# Fitting an antibody to the MAM domain of EGF-like protein 6

How does an antibody grip a surface where greasy side chains lie among charges and polar loops? Covering the greasy parts is favorable, but polar groups stripped of water need new partners. That is the problem posed by the target here, the MAM domain of epidermal growth factor-like protein 6 from Xenopus laevis.

Target sequence: VDCRFDQGTCEWKQDSKDDFDWKHAERHNGNGYYMSVPASTSQKKGIGRLKLQLTKIYYKYCLMFIYRLAGERVGKLRVYIDENINPIWEETKNRDEGWRTAKIEIQESSTRKSSSITFEAVRGKDEAGIMALDNVFLSSGPCSD

Starting antibody Fv: VH: QVQLQESGPGLVKPSETLSLTCTVSGFLDYYYSYHWVRQAPGKGLEWLGVIRNLENTDYNTPFTSRLTISVDTSKNQFSLKLSSVTAADTAVYYCARETQFALDHWGQGTLVTVSS VL: EIVLTQSPDFQSVTPKEKVTITCRASQSVSFLLHWYQQKPDQSPKLLIKHMSESVSGIPSRFSGSGSGTDFTLTINSLEAEDAATYYCQQQYSQPYTFGQGTKLEIK

Modelled complex:
């Protein structure tokens, strides 16, 4: 399954009950969009979520994406499965000014009422950071050989 | 390690159907994708198509009317049929397995010659 | 269709030299750009996946780098067994495509 923001068969939705929405940002080469957390001038904290609803069947996935956390104390980026309280992945380091790749193996459970993947951005204390997400791929099967 | 092996006739007459089979060690795994790639003599590699999750097929545009990829899970095989062949279809045909959008395991390849 | 253009088409090189091969994509392929080695009469072998990620069993002298449209395969200190044809391949958008190949020979 290919779930790119500018291509693919998946439909990502902004959460209407969060504090801010992710925005499309044009890639520098003009070839499509990535998703960016807008800068806050008046609300330094807050949460923004992007959700993908999945088919309710058992199978294993590899979630792959690139992300950027740049700037001093920019915040946190998290990934949740379904409505679980705890994220399956979290990144809070802001020292790598560039884009980084992540791979997360997801295993579906027979007891789940719904099947969804959520990206959550939590703004940090400092206003001038970059939090961005691009090239989200959801591949069936494991992340490793 | 998974292993893939192509088999089928090495000679096919023009206008006939090229039929090849790839046998996968162990079992065909629902979670992986299986591809066919070919290479004409002295030329580069050309992607033909894929079967994903043992059921969903996609084909390279020039082949959509002539190519069928199918599976037989009881024999751990997936197959290629290419109809109405010409001399331009002479090539080494490879089967390959995809993991995370990369072709990480390849068969040895089998040469198919289209000739009268 | 995304066209991958490799450079050079052919290079004759001396053992222990550093070799670079480039691959340019006609549009962004993100990190879904891979490198394969094909020795004479053999099937392709995956060398580098996802632009720069190492593959188990591949010597550390092989490395990859790049950005969206411009990619480089580097062989640090070439060995005789590295004589082969090298292909880049994108699996970002169908149809999946390969570069035309770069043939390396040993002097």
């Amino acid at each position: 399954v290919d779930c790119r923001f500018d291509q693919g068969t998946c439909e990502w939705k902004q959460d209407s009950k969060d504090d801010f929405d992710w925005k499309h940002a044009e890639r520098h080469n003009g070839n499509g969009y990535y998703m960016s957390v807008p800068a806050s001038t008046s609300q330094k904290k807050g949460i923004g979520r992007l959700k993908l609803q999945l088919t309710k069947i058992y199978y294993k996935y590899c979630l792959m994406f690139i992300y950027r956390l740049a700037g001093e104390r920019v915040g946190k980026l998290r990934v949740y499965i379904d409505e679980n309280i705890n994220p399956i992945w979290e990144e809070t380091k802001n020292r790598d000014e560039g884009w980084r790749t992540a791979k997360i193996e997801i295993q579906e459970s027979s007891t789940r009422k719904s099947s969804s993947i959520t990206f959550e951005a939590v703004r940090g204390k400092d206003e001038a950071g970059i939090m961005a997400l691009d090239n989200v791929f959801l591949s069936s099967g494991p992340c490793s050989d | 390690q998974v292993q893939l092996q192509e088999s089928g006739p090495g000679l096919v007459k023009p206008s006939e159907t090229l039929s090849l089979t790839c046998t996968v060690s162990g079992f065909l795994d629902y979670y992986y994708s299986y591809h066919w790639v070919r290479q004409a003599p002295g030329k580069g590699l050309e992607w033909l198509g894929v079967i994903r999750n043992l059921e969903n097929t996609d084909y390279n545009t020039p082949f959509t009317s002539r190519l069928t990829i199918s599976v037989d899970t009881s024999k751990n095989q997936f197959s290629l049929k290419l109809s109405s062949v010409t001399a331009a279809d002479t090539a080494v045909y490879y089967c390959a397995r995809e993991t995370q959008f990369a072709l990480d395991h390849w068969g040895q390849g089998t040469l198919v010659t289209v000739s009268s | 269709e995304i066209v991958l253009t490799q450079s050079p088409d052919f290079q004759s090189v001396t053992p222990k030299e550093k070799v670079t091969i480039t691959c340019r994509a006609s549009q962004s392929v993100s990190f879904l750009l891979h490198w394969y080695q094909q020795k004479p009469d053999q099937s392709p072998k995956l060398l580098i996946k996802h632009m720069s990620e190492s593959v188990s069993g591949i010597p550390s002298r092989f490395s990859g780098s790049g950005s969206g449209t411009d990619f480089t395969l580097t062989i640090n200190s070439l060995e005789a067994e590295d004589a082969a044809t090298y292909y880049c391949q994108q699996q970002y958008s169908q149809p999946y495509t390969f570069g035309q190949g770069t043939k390396l020979e040993i002097k």

All structures and binding outcomes here come from computation, not measurement. Numbering is sequential along each chain. Antibody residues are marked VH or VL, and unmarked residues belong to the target. Each variant is built on the running best and compared with it. Initially that is the starting design, which cannot be placed reliably on the target.

## VH Y30F and VL S93N

What happens when VH Y30F removes a hydroxyl and VL S93N adds an amide?

Predicted affinity falls. Neither design has a trustworthy bound structure, so no contacts explain the effect of these CDR-H1 and CDR-L3 changes. Both are dropped.

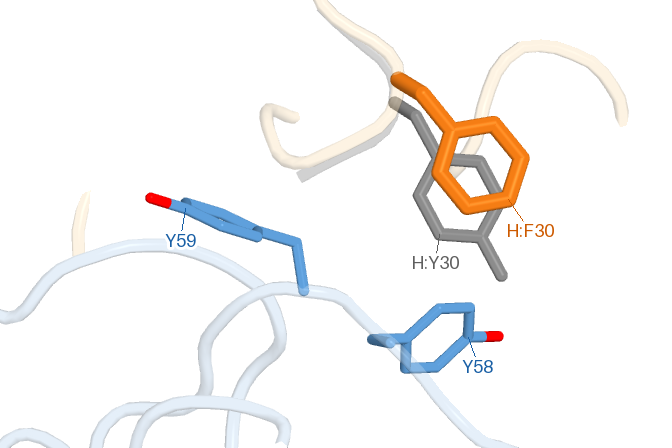
VH Y30F near Tyr58 and Tyr59, with the old side chain gray, the new one orange and target residues blue. Only one of the repeated predictions is pictured each time, with dashes for its possible hydrogen bonds; the text counts only contacts that most of the models share.

## VH Q100D

What does VH Q100D do by putting a short acid in CDR-H3?

It gives a better predicted binder, the new running best. The antibody now has a defined placement, with VH Asp100 against Cys62, Met64, Cys143 and Ser144. It forms a salt bridge to Lys103 and hydrogen bonds to the backbone and side chain of Ser144, partners that plausibly offset the cost of burying a charge.

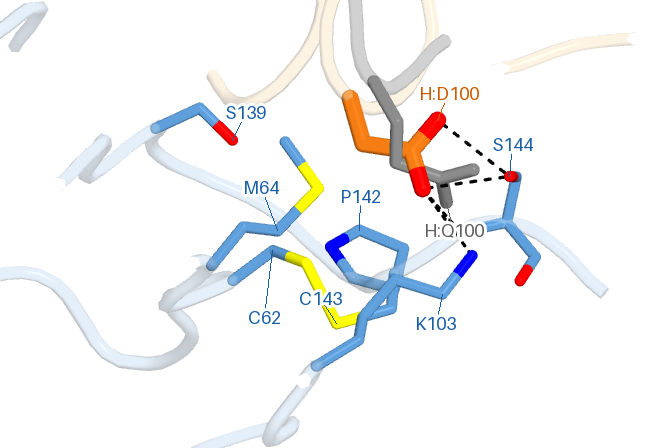
VH Q100D among Cys62, Met64, Lys103, Cys143 and Ser144.

## VL F31L

How does VL F31L, trading a CDR-L1 ring for a branched chain, fare?

Predicted affinity decreases. VL Phe31 spans Met64, Ile66, Thr101 and Phe137, whereas leucine reaches only Asn135 and Phe137. Contacts also shift in VH, but poorer coverage of this largely hydrophobic patch is the likely cause. The phenylalanine stays.

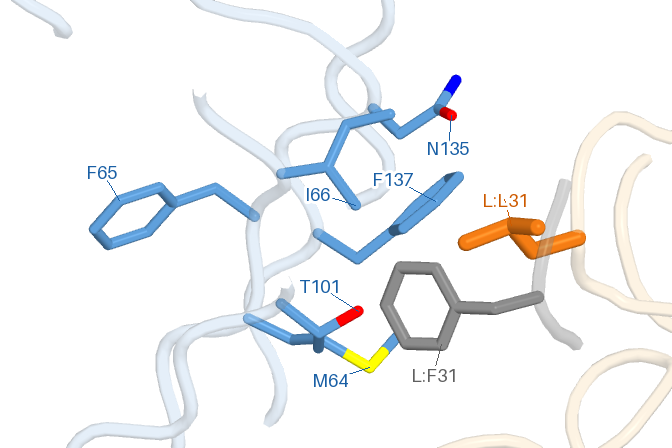
VL F31L beside Met64, Ile66, Thr101, Asn135 and Phe137.

## VH T99Q/D100Q

What if VH T99Q/D100Q places two glutamines in CDR-H3?

Predicted affinity is lower, and neither is kept. VH Gln99 replaces threonine's contact with Ser144 by hydrogen bonds to the Pro142 and Ser144 backbone. VH Gln100 bonds to Lys103 and nearby backbone but lacks the aspartate's salt bridge. Two long amides may cost more to immobilize than their bonds repay, though their effects cannot be separated.

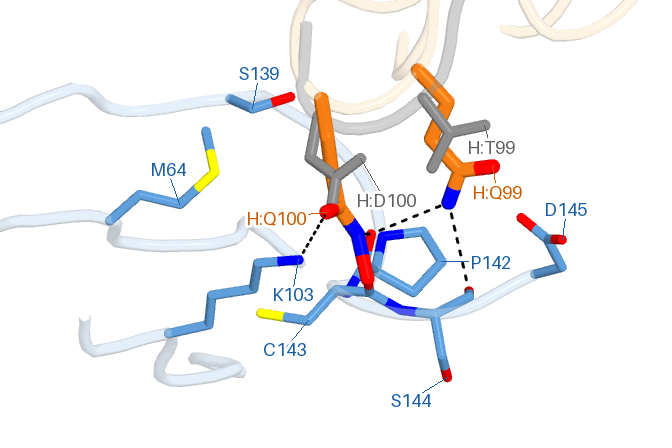
VH T99Q/D100Q with Met64, Lys103 and the stretch from Pro142 to Asp145.

## VH D100S and VL S28H

What comes of pairing VH D100S with VL S28H in CDR-L1?

Predicted affinity rises, and both enter the running best. VH Ser100 touches only Cys143, giving up the bonds to Lys103 and Ser144. VL His28 grazes Asn31 and Asn135, where serine had no lasting contact. Meanwhile VH Thr99 meets Pro142 and VH Arg97 gains a salt bridge to Asp145, although VH Asp104 also nears that acid. The small serine may let CDR-H3 settle differently, but neither substitution is tested alone.

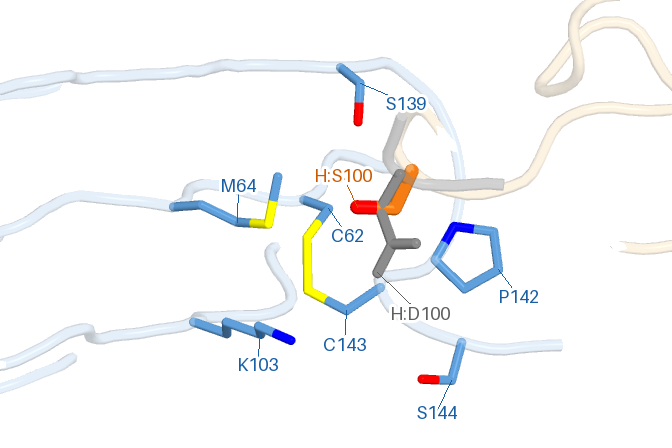
VH D100S near Cys62, Met64, Lys103, Cys143 and Ser144.

## VH Y30P and VL F31L

How does the design respond to VH Y30P together with VL F31L?

It is a far poorer predicted binder, with no reliable placement, and is discarded. Previously VH Tyr30 rests on Tyr58 and VL Phe31 covers the patch around Met64. Leucine has already lowered predicted affinity alone, and proline may add to the damage by constraining CDR-H1.

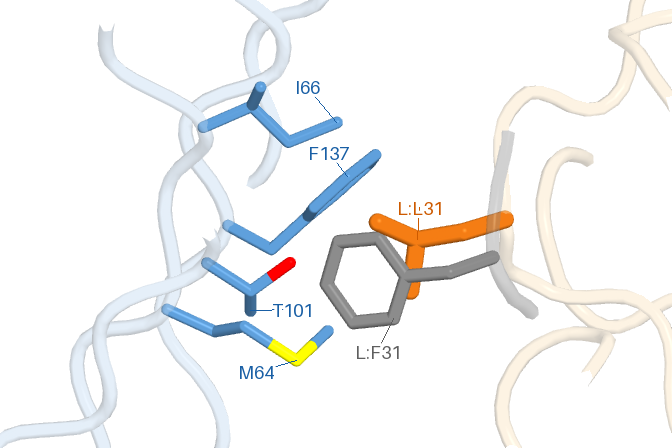
VL F31L with Met64, Ile66, Thr101 and Phe137.

## VH Y31L and VL K49N

What follows from VH Y31L in CDR-H1 plus VL K49N in the framework?

Predicted affinity is about the same, so the running best stands. Leucine keeps the tyrosine's contacts with Tyr58, Tyr59 and Gly141 and its backbone bond to Ser140, but loses Lys60 and a hydrogen bond to the Tyr58 backbone. VL Asn49 gives up the lysine's bond to Ser144 and only brushes Lys103. Those lost interactions seem dispensable in this combination.

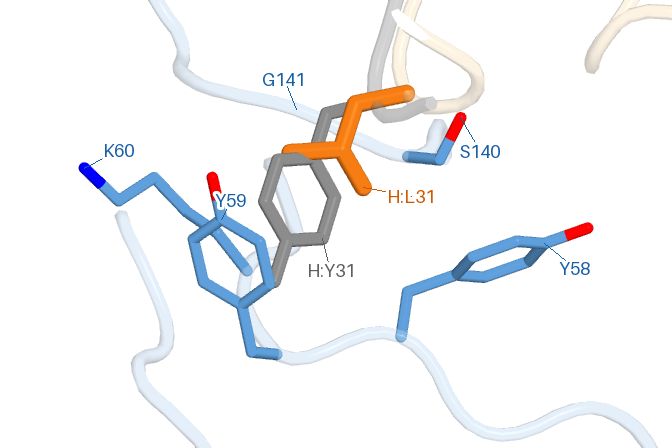
VH Y31L against Tyr58, Tyr59, Lys60, Ser140 and Gly141.

## VH T99Q/S100E

Does lengthening two CDR-H3 side chains through VH T99Q/S100E matter?

Predicted affinity hardly moves, and the pair is not adopted. VH Glu100 reaches beyond serine's contact with Cys143 to form a salt bridge with Lys103 and hydrogen bonds with Ser144. VH Gln99 bonds to the backbone of Pro142, which threonine simply touches. Contacts lost at Tyr58 and the cost of dehydrating polar groups may cancel these gains.

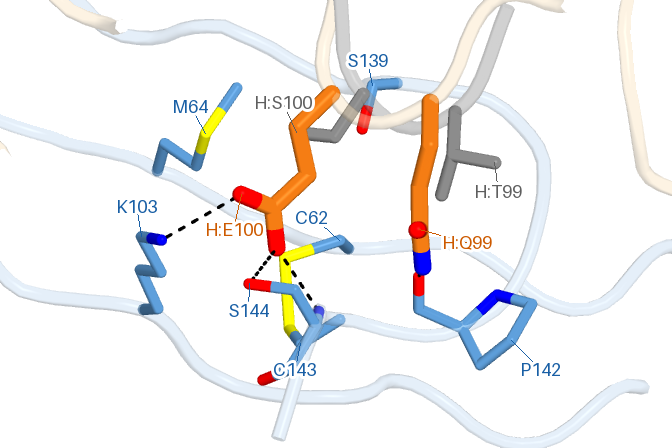
VH T99Q/S100E among Cys62, Met64, Lys103, Pro142 and Ser144.

## VH N56D/T99V

What about VH N56D/T99V, which adds an acid to CDR-H2 and removes a hydroxyl from CDR-H3?

Predicted affinity stays level, and neither is carried forward. VH Asp56 engages Gln7 and forms a salt bridge with Lys56, where asparagine had no steady partner, but contacts with Tyr58 are lost elsewhere. Valine rests on Pro142 and Ser144 just as threonine does, suggesting that this contact depends mainly on shape.

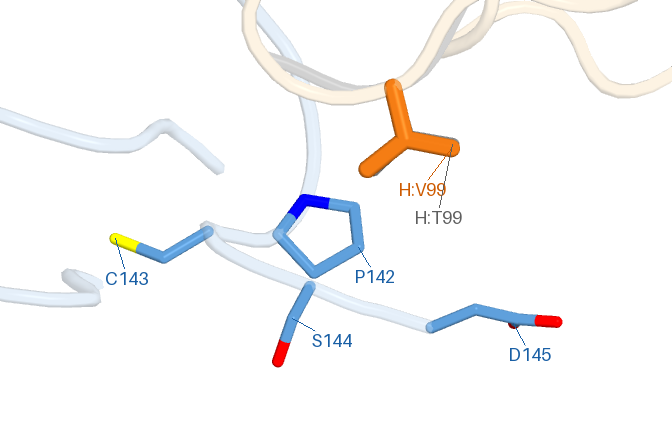
VH T99V beside Pro142, Cys143, Ser144 and Asp145.

## VL S30Q

How does a longer polar residue in CDR-L1, VL S30Q, compare?

The variant is a poorer predicted binder, so serine stays. Both residues hydrogen-bond to Asn135, but glutamine loses the contact with Phe137. VL Phe31 also leaves Phe137, and VL His50 leaves Met64. The extra length probably disturbs neighboring packing, which a new bond from VL Tyr92 to Arg4 does not make up for.

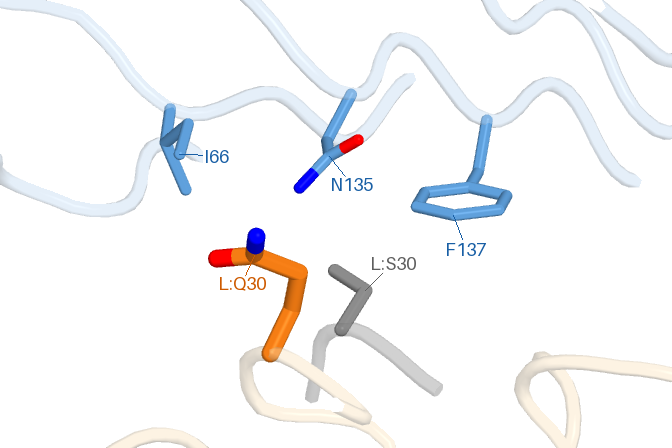
VL S30Q near Ile66, Asn135 and Phe137.

## VH H105Y

What is the effect of enlarging a CDR-H3 ring with VH H105Y?

Predicted affinity is essentially unchanged, and histidine is retained. VH His105 lies against Asp145 and hydrogen-bonds to it, while tyrosine only skims it. VH Tyr32 picks up a bond to Asp145, which may compensate.

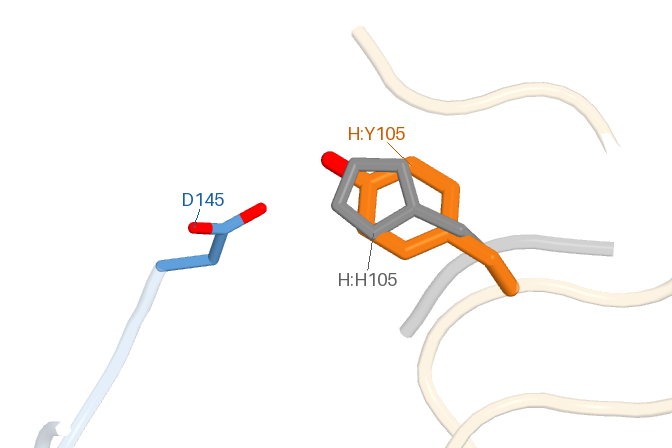
VH H105Y next to Asp145.

## VH E55I

What if VH E55I makes a charged CDR-H2 position hydrophobic?

Predicted affinity is probably lower, and glutamate stays. VH Glu55 forms a salt bridge with Lys56, whereas isoleucine finds no stable partner. Contacts with Tyr58 also disappear as CDR-H3 gains others at Asp145. The charge pair looks useful, though the outcome is uncertain.

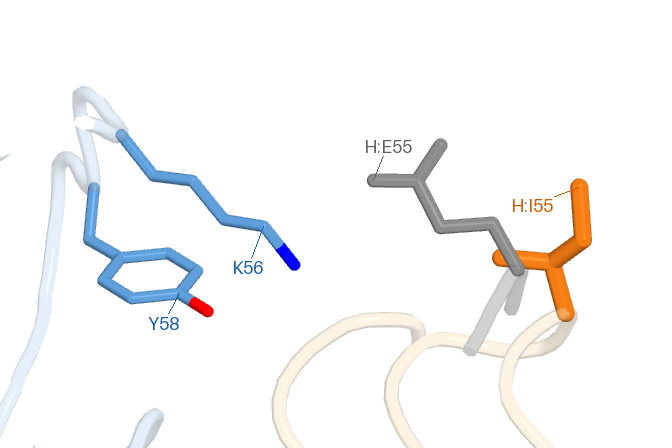
VH E55I with Lys56 and Tyr58.

## VH N53Q and VL H28S

Where does combining VH N53Q with the reversal VL H28S lead?

To much the same predicted affinity, leaving the running best in place. In CDR-H2, VH Gln53 trades asparagine's hydrogen bonds to Tyr58 and Ser140 for one to Gln7, while touching all three. VL Ser28 loses histidine's faint contacts with Asn31 and Asn135. This hints that the histidine contributes little, unless the two substitutions offset each other.

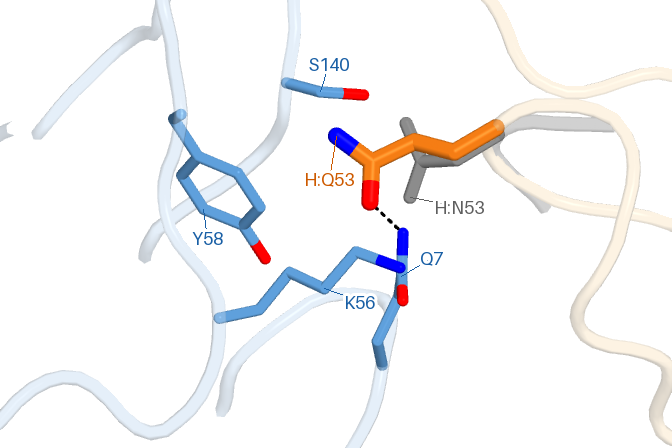
VH N53Q among Gln7, Lys56, Tyr58 and Ser140.

## VL E53D

What does shortening a CDR-L2 acid by VL E53D do?

Predicted affinity increases slightly, and the substitution is kept. Aspartate preserves the salt bridge to Lys103 without lying against the lysine as glutamate does. The shorter side chain may lose less freedom in making the same charge pair.

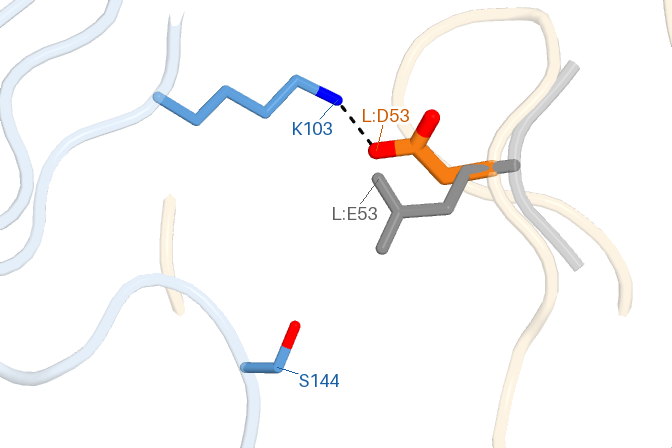
VL E53D beside Lys103 and Ser144.

## The design with VH Q100S and VL S28H/E53D

Which design is best overall?

It carries VH Q100S, reached by way of aspartate, and VL S28H/E53D. It is a far better predicted binder than the start, and its modelled interface is moderately confident.

Final sequence: VH: QVQLQESGPGLVKPSETLSLTCTVSGFLDYYYSYHWVRQAPGKGLEWLGVIRNLENTDYNTPFTSRLTISVDTSKNQFSLKLSSVTAADTAVYYCARETSFALDHWGQGTLVTVSS VL: EIVLTQSPDFQSVTPKEKVTITCRASQHVSFLLHWYQQKPDQSPKLLIKHMSDSVSGIPSRFSGSGSGTDFTLTINSLEAEDAATYYCQQQYSQPYTFGQGTKLEIK

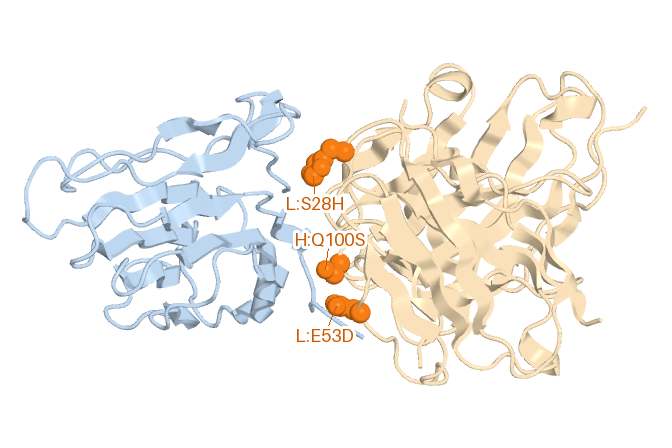
The whole complex, with the target pale blue, the antibody pale orange and side chains that differ from the start as orange spheres.

What does this target want from a binder?

The predictions favor hydrophobic cover for the strands bearing Met64, Ile66 and Phe137. The clearest evidence is for an aromatic ring at VL 31 with a small serine beside it at VL 30. VH Phe101, VL Leu32, VL His50 and VL Tyr92 share this surface, though they are not varied.

Around that patch, they favor acids facing lysines: a short one at VL 53 for Lys103, and probably VH Glu55 for Lys56. Along Pro142 to Asp145, the preferred design uses compact residues at VH 99 and VH 100, with VH Arg97 meeting the target's acid. Acidic residues also fit at VH 100. In CDR-H1, VH Tyr30 and VH Tyr31 cover Tyr58, and leucine appears tolerated at VH 31.

The predictions disfavor leucine at VL 31, glutamine at VL 30 and paired glutamines at VH 99 and VH 100. Both variants that replace VH Tyr30 also fare worse, though each includes another substitution. Extra polar bonds do not reliably raise predicted affinity when existing packing is lost along the way.